# Tuning a minibinder against a PNKP phosphatase domain

The target is a polynucleotide kinase (PNKP) phosphatase domain-containing protein from Actinomycetes, and the sequence here may cover just one domain of it.

Target sequence: MTDAVIADLDGTLVDVSSILHHVTGDERDFAAFHSASRDCPPRPEVVEAVRAAHEQGRAVLVVTSREFVWRDLTLDWLQEHDVPYDQLVMRIVGDYRPDHVVKAEMLDQLEKDGYRVVEAWEDAEDIADLWCSRGIDVHVVG

Starting minibinder, 64 residues: RFLPKAILNKKKEIRKFIEKSLKEYGVDVPGDGIVITEKQVTDEFVKEFRKMNKEFMKELKKNQ

Much of the site is made of target loops. One carries the hydrophobic run F68, V69 and W70, flanked by the charges of E67, R71 and D72. Another, from M90 to R97, offers backbone hydrogen bonds and the nonpolar side chains of I92 and V93. A nearby target helix presents E105, M106, Q109 and D113. The binder meets this surface with two helices and the long loop between them.

Every structure and outcome here is computed rather than measured, with each mutation's effect inferred from the predicted interface. Each trial mutates the baseline, meaning the best design so far, and is compared with it.

## Trial 1: R15M, G33D and I36F

The binder with R15M, G33D and I36F is predicted to underperform the baseline by a wide margin. Beforehand, R15 in helix 1 lies against the target's I92 and V93 and hydrogen-bonds to the backbone of V93 and G94. In the binder's loop, G33 skims the target's I92, D95, R97 and E105, while I36 nestles against its F68 and I92 and pairs backbones with its M90.

The mutant cannot be placed reliably on the target, so there are no new contacts to read. Methionine gives up arginine's hydrogen bonds, aspartate brings negative charge near acidic target residues, and phenylalanine may be too bulky, but none can be singled out. All three are dropped.

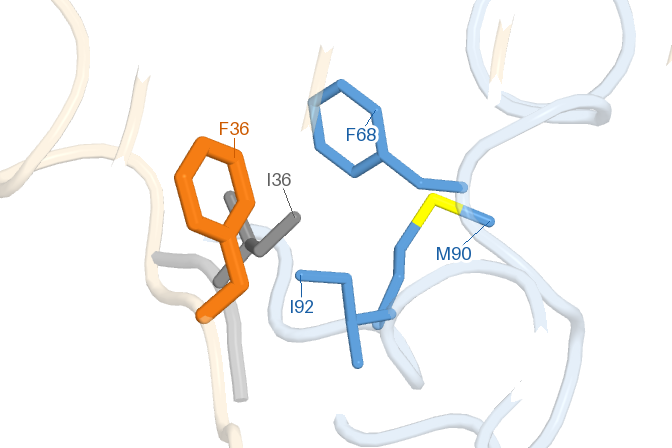
I36F, with the old side chain in gray, the new one in orange, and the target's F68, M90 and I92 in blue. In every panel, a dashed line is a polar contact in that particular model; the text goes by what most predictions agree on, which may be fewer bonds.

## Trial 2: M57A

The prediction flags M57A for a possible affinity loss. M57, in helix 2, rests against the target's W70, whereas alanine makes no lasting contact. Methionine's long, polarizable side chain suits an aromatic ring, and a methyl group is probably too short to reach it. M57 stays.

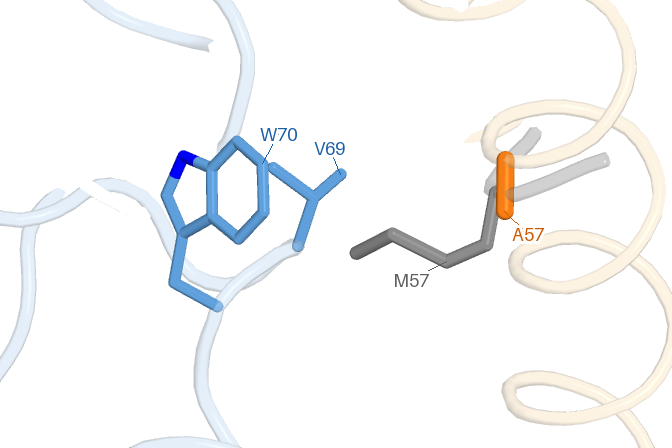
M57A beside the target's V69 and W70.

## Trial 3: I34V, V46L and Q64S

The computed consequence of I34V, V46L and Q64S is strengthened binding. In the loop, V34 keeps isoleucine's packing and backbone hydrogen bond with the target's I92. In helix 2, V46 only grazes the target's R71, while the longer leucine settles against it. At the C-terminus, serine loses Q64's faint contact with the target's A32.

Elsewhere, the binder's K11 gains a hydrogen bond to target Y96 and its V29 meets target I92, though its I14 leaves target V93. Leucine's reach is a plausible source of the gain, but this trial cannot separate the mutations. All three enter the baseline.

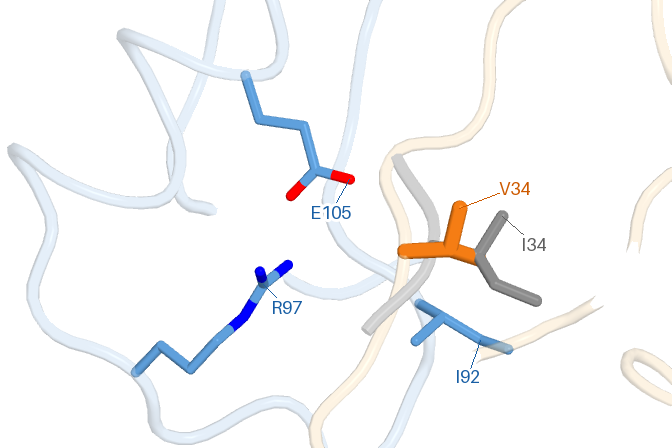
I34V with the target's I92, R97 and E105.

## Trial 4: F45L

The F45L variant's predicted affinity rises above the baseline. Both side chains at this helix 2 position contact the target's F68, so the visible differences lie elsewhere. The binder's I14 regains target V93, and its I18 picks up contact with target F68, as in the starting design. Packing is lost between binder V29 and target I92, and between binder R50 and target D72.

The smaller leucine may let the surrounding hydrophobic side chains fit better around F68. F45L is carried forward.

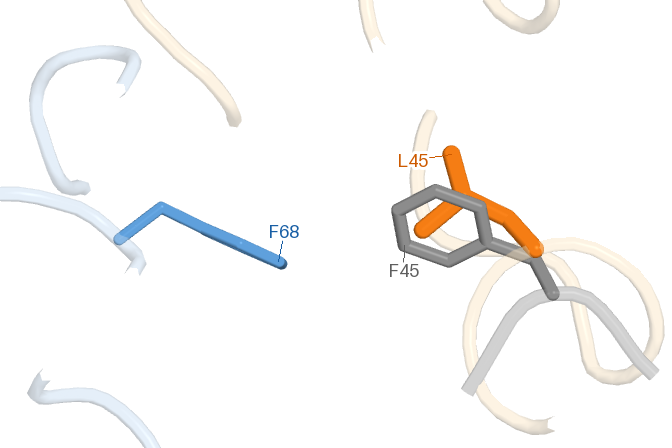
F45L next to the target's F68.

## Trial 5: Q40M

Following Q40M, the target is expected to be bound better than by the baseline. Glutamine at this loop position has no consistent partner, but methionine lies against Q109 on the target's helix. Although Q109 has a polar tip, its methylene groups offer a surface that a flexible, nonpolar side chain can cover, which may explain the gain.

The binder's L46 loses its contact with target R71, so that contact seems dispensable here. Q40M joins the baseline.

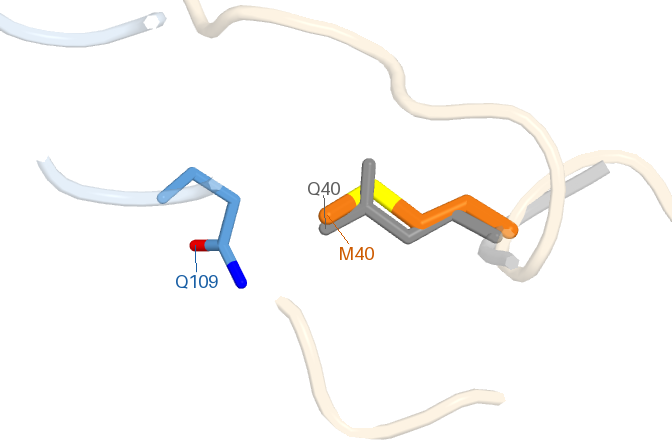
Q40M alongside the target's Q109.

## Trial 6: R15F

Once R15F is introduced, the modelled interaction persists at about the same strength. Phenylalanine still covers the target's I92 and V93, but it cannot make arginine's hydrogen bonds to the backbone of V93 and G94. The binder's M57 also gains contact with target V69. Nonpolar packing may offset the lost bonds. With no net gain, R15 stays.

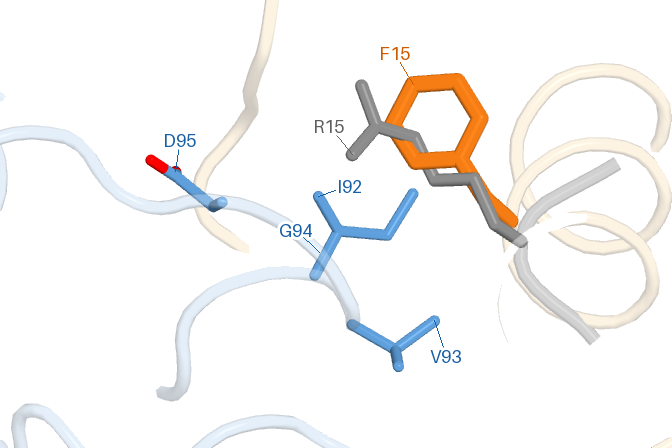
R15F with the target's I92, V93, G94 and D95.

## Trial 7: S64Q

The binder with S64Q is predicted to match the baseline. The terminal serine has no regular partner, and the restored glutamine merely brushes the target's S35. This reversal suggests that the gain in trial 3 owes more to I34V, V46L or both than to Q64S. The baseline keeps S64.

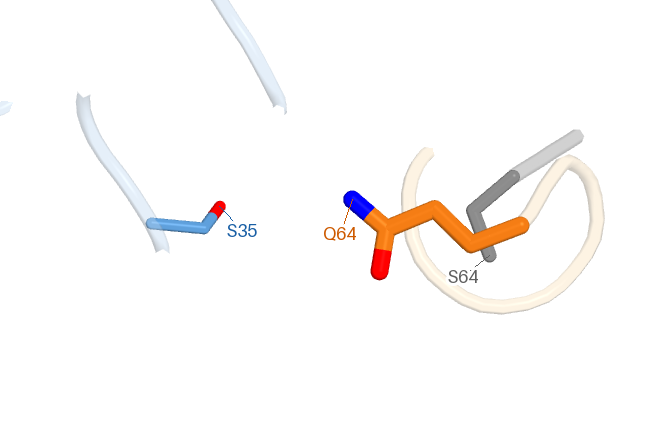
S64Q near the target's S35.

## Trial 8: I7V

I7V is flagged as a possible no-op for predicted affinity. Neither residue at this helix 1 position holds on to the target, so shortening the side chain by a carbon presumably costs the interface nothing. I7 is retained.

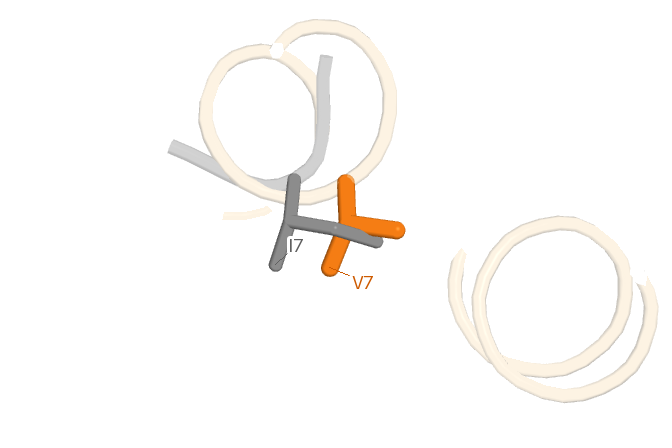
I7V, with no target residue close enough to draw.

## Trial 9: I14L, K39R and V41M

The predicted consequence of I14L, K39R and V41M is weakened binding. In helix 1, I14 sits against the target's V69 and V93, but leucine only skims V69. In the loop, K39 forms a salt bridge with the target's D113. Arginine stays against D113 but trades that bridge for hydrogen bonds to its backbone and to target Y115. Loop residue 41 touches target F68 as either valine or methionine.

Helix 2 contacts shift too. The binder's L45 loses target F68, its L46 gains target F68 and R71, and its R50 leans on target D72. Back in the loop, E38 loses a hydrogen bond to the backbone of target L88. A poorer shape at 14, the missing salt bridge or crowding around F68 could each be responsible. None of the mutations is kept.

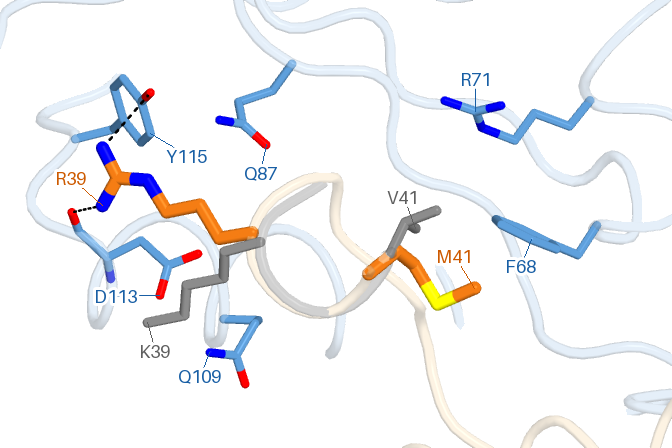
K39R and V41M among the target's F68, R71, Q87, Q109, D113 and Y115.

## Trial 10: K54R

The K54R variant's computed affinity stays about level with the baseline. This helix 2 swap preserves the positive charge, and neither side chain engages the target consistently. K54 remains.

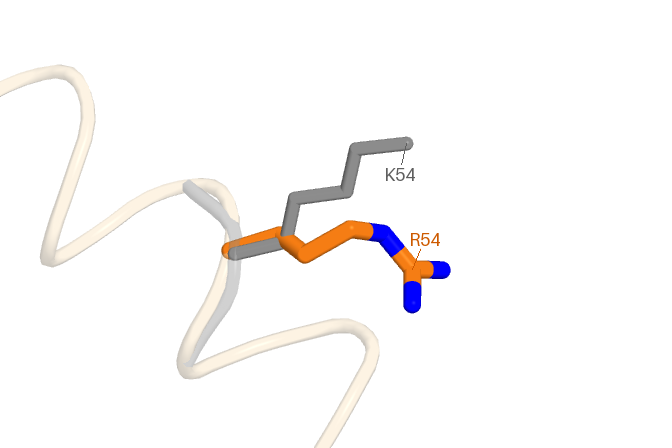
K54R, with no target residue within drawing range.

## Trial 11: K16D

Following K16D, the target is expected to be bound about as well as by the baseline. Reversing a charge is a big chemical change, but unlike its helix 1 neighbour R15, residue 16 has no stable target contact in either form. That likely explains the tolerance, and K16 stays.

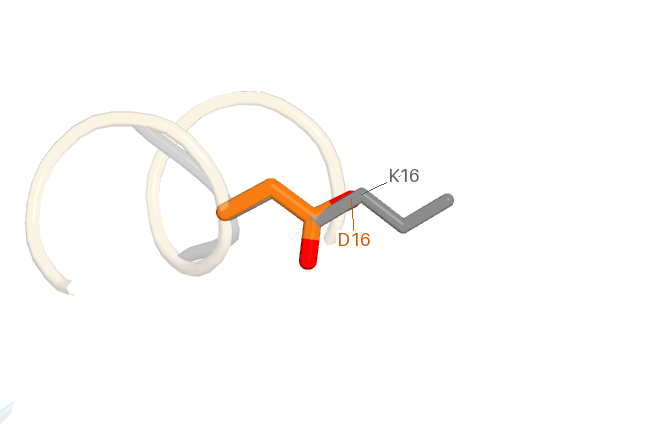
K16D, with no target residue near enough to show.

## Trial 12: N63H

Once N63H is introduced, the predicted interaction is essentially unaltered. At the end of helix 2, neither the amide nor the imidazole ring finds a lasting partner on the target. The mutation is set aside.

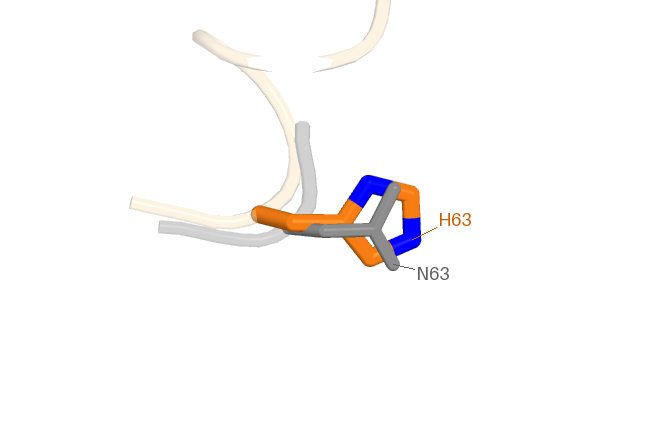
N63H, with the target too distant to draw.

## Trial 13: D32E

The binder with D32E matches the baseline in predicted binding. D32, in the loop, lies against the target's R97, and the longer glutamate does the same. The charges are opposite, yet neither acid shows a salt bridge, so the extra reach appears to buy nothing. D32 stays.

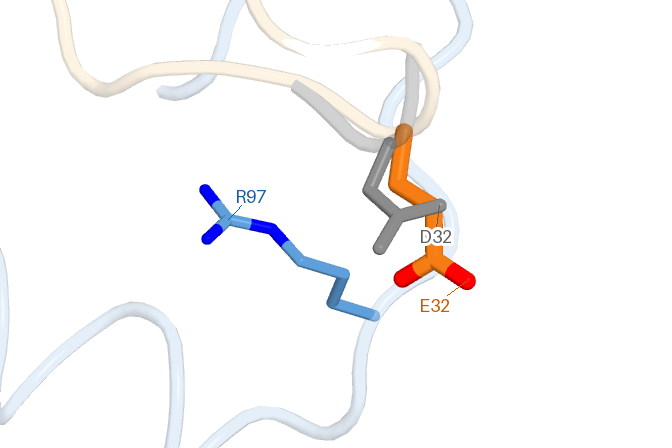
D32E beside the target's R97.

## Trial 14: D32R

The prediction flags D32R as possibly neutral for affinity. Arginine also rests against the target's R97, despite their like charges, while the binder's E38 loses its hydrogen bond to the backbone of target L88. Together with D32E, this suggests that charge matters little at position 32. The baseline is unchanged.

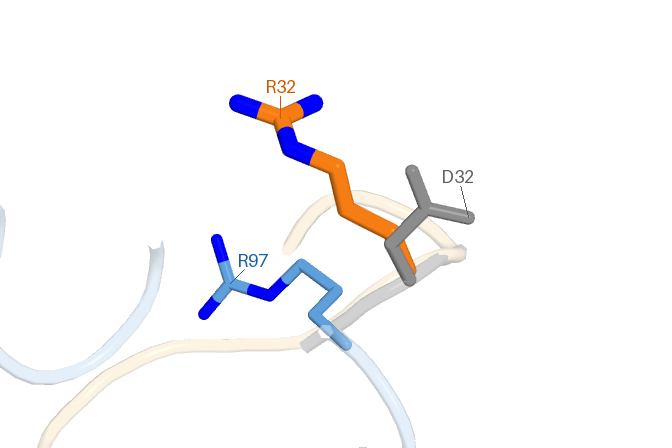
D32R beside the target's R97.

## Trial 15: V34M

The modelled consequence of V34M is preserved binding. Methionine keeps the backbone pairing with the target's I92, gives up valine's packing against it, and hydrogen-bonds through its own backbone to target D95. The binder's V35 and L46 gain contacts with target V89 and R71 respectively, while its M40 loses target Q109.

These changes may cancel out. The feature shared by isoleucine, valine and methionine here is the backbone bond to I92. V34 is retained.

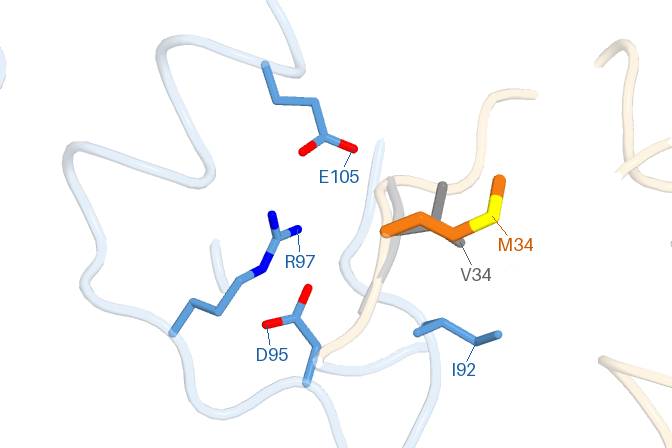
V34M with the target's I92, D95, R97 and E105.

## Trial 16: K16D, K54R and S64Q

The variant combining K16D, K54R and S64Q stays roughly level with the baseline in predicted affinity. None of these positions keeps a firm contact with the target, before or after. Each mutation is neutral alone, and combining them reveals no hidden benefit, so none is adopted.

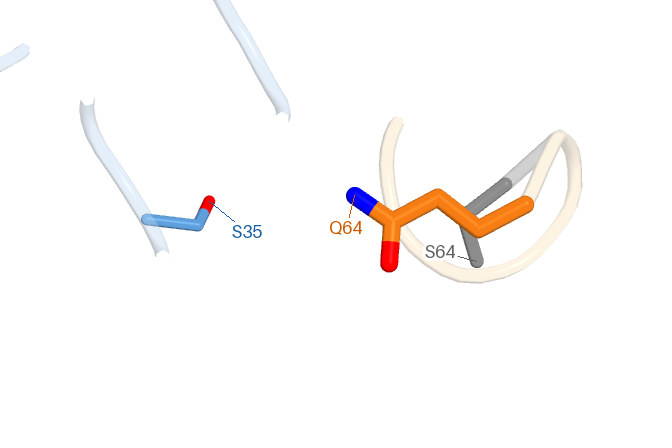
S64Q with the target's S35.

## The final design

The best design is the one from trial 5, carrying I34V, Q40M, F45L, V46L and Q64S. It is predicted to bind far better than the starting design, and its interface is modelled with confidence.

Final sequence: RFLPKAILNKKKEIRKFIEKSLKEYGVDVPGDGVVITEKMVTDELLKEFRKMNKEFMKELKKNS

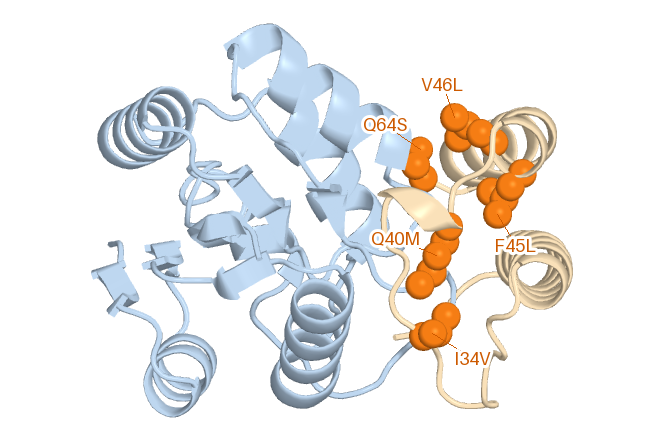
The whole final complex, with the target in pale blue, the binder in pale orange and the side chains that differ from the start as orange spheres.

## What this target wants from a binder

The predictions favor well-fitted hydrophobic cover for the target's F68, V69, I92 and V93, supplied by the binder's I14, I18, V34, I36, V41, L45, F49 and F56. Bigger is not always better, as leucine is preferred to phenylalanine at 45. Reach does seem to help at binder positions 57 and 40, where methionines meet the target's W70 and Q109. Valine at 34 and leucine at 46 belong to a favored combination, though their separate contributions are unresolved.

Polar contacts frame this patch. The binder's loop pairs its backbone at 34 and 36 with the target's I92 and M90, and the binder's K11, E38, K39 and R50 form salt bridges with the target's E67, R71, D113 and D72 respectively. None of those charges is tested alone. Binder position 15 accepts arginine or phenylalanine, 32 accepts either charge, and the swaps tried at 7, 16, 54, 63 and 64 make little difference.

The predictions argue against trimming M57 to alanine, against combining I14L, K39R and V41M, and most strongly against combining R15M, G33D and I36F.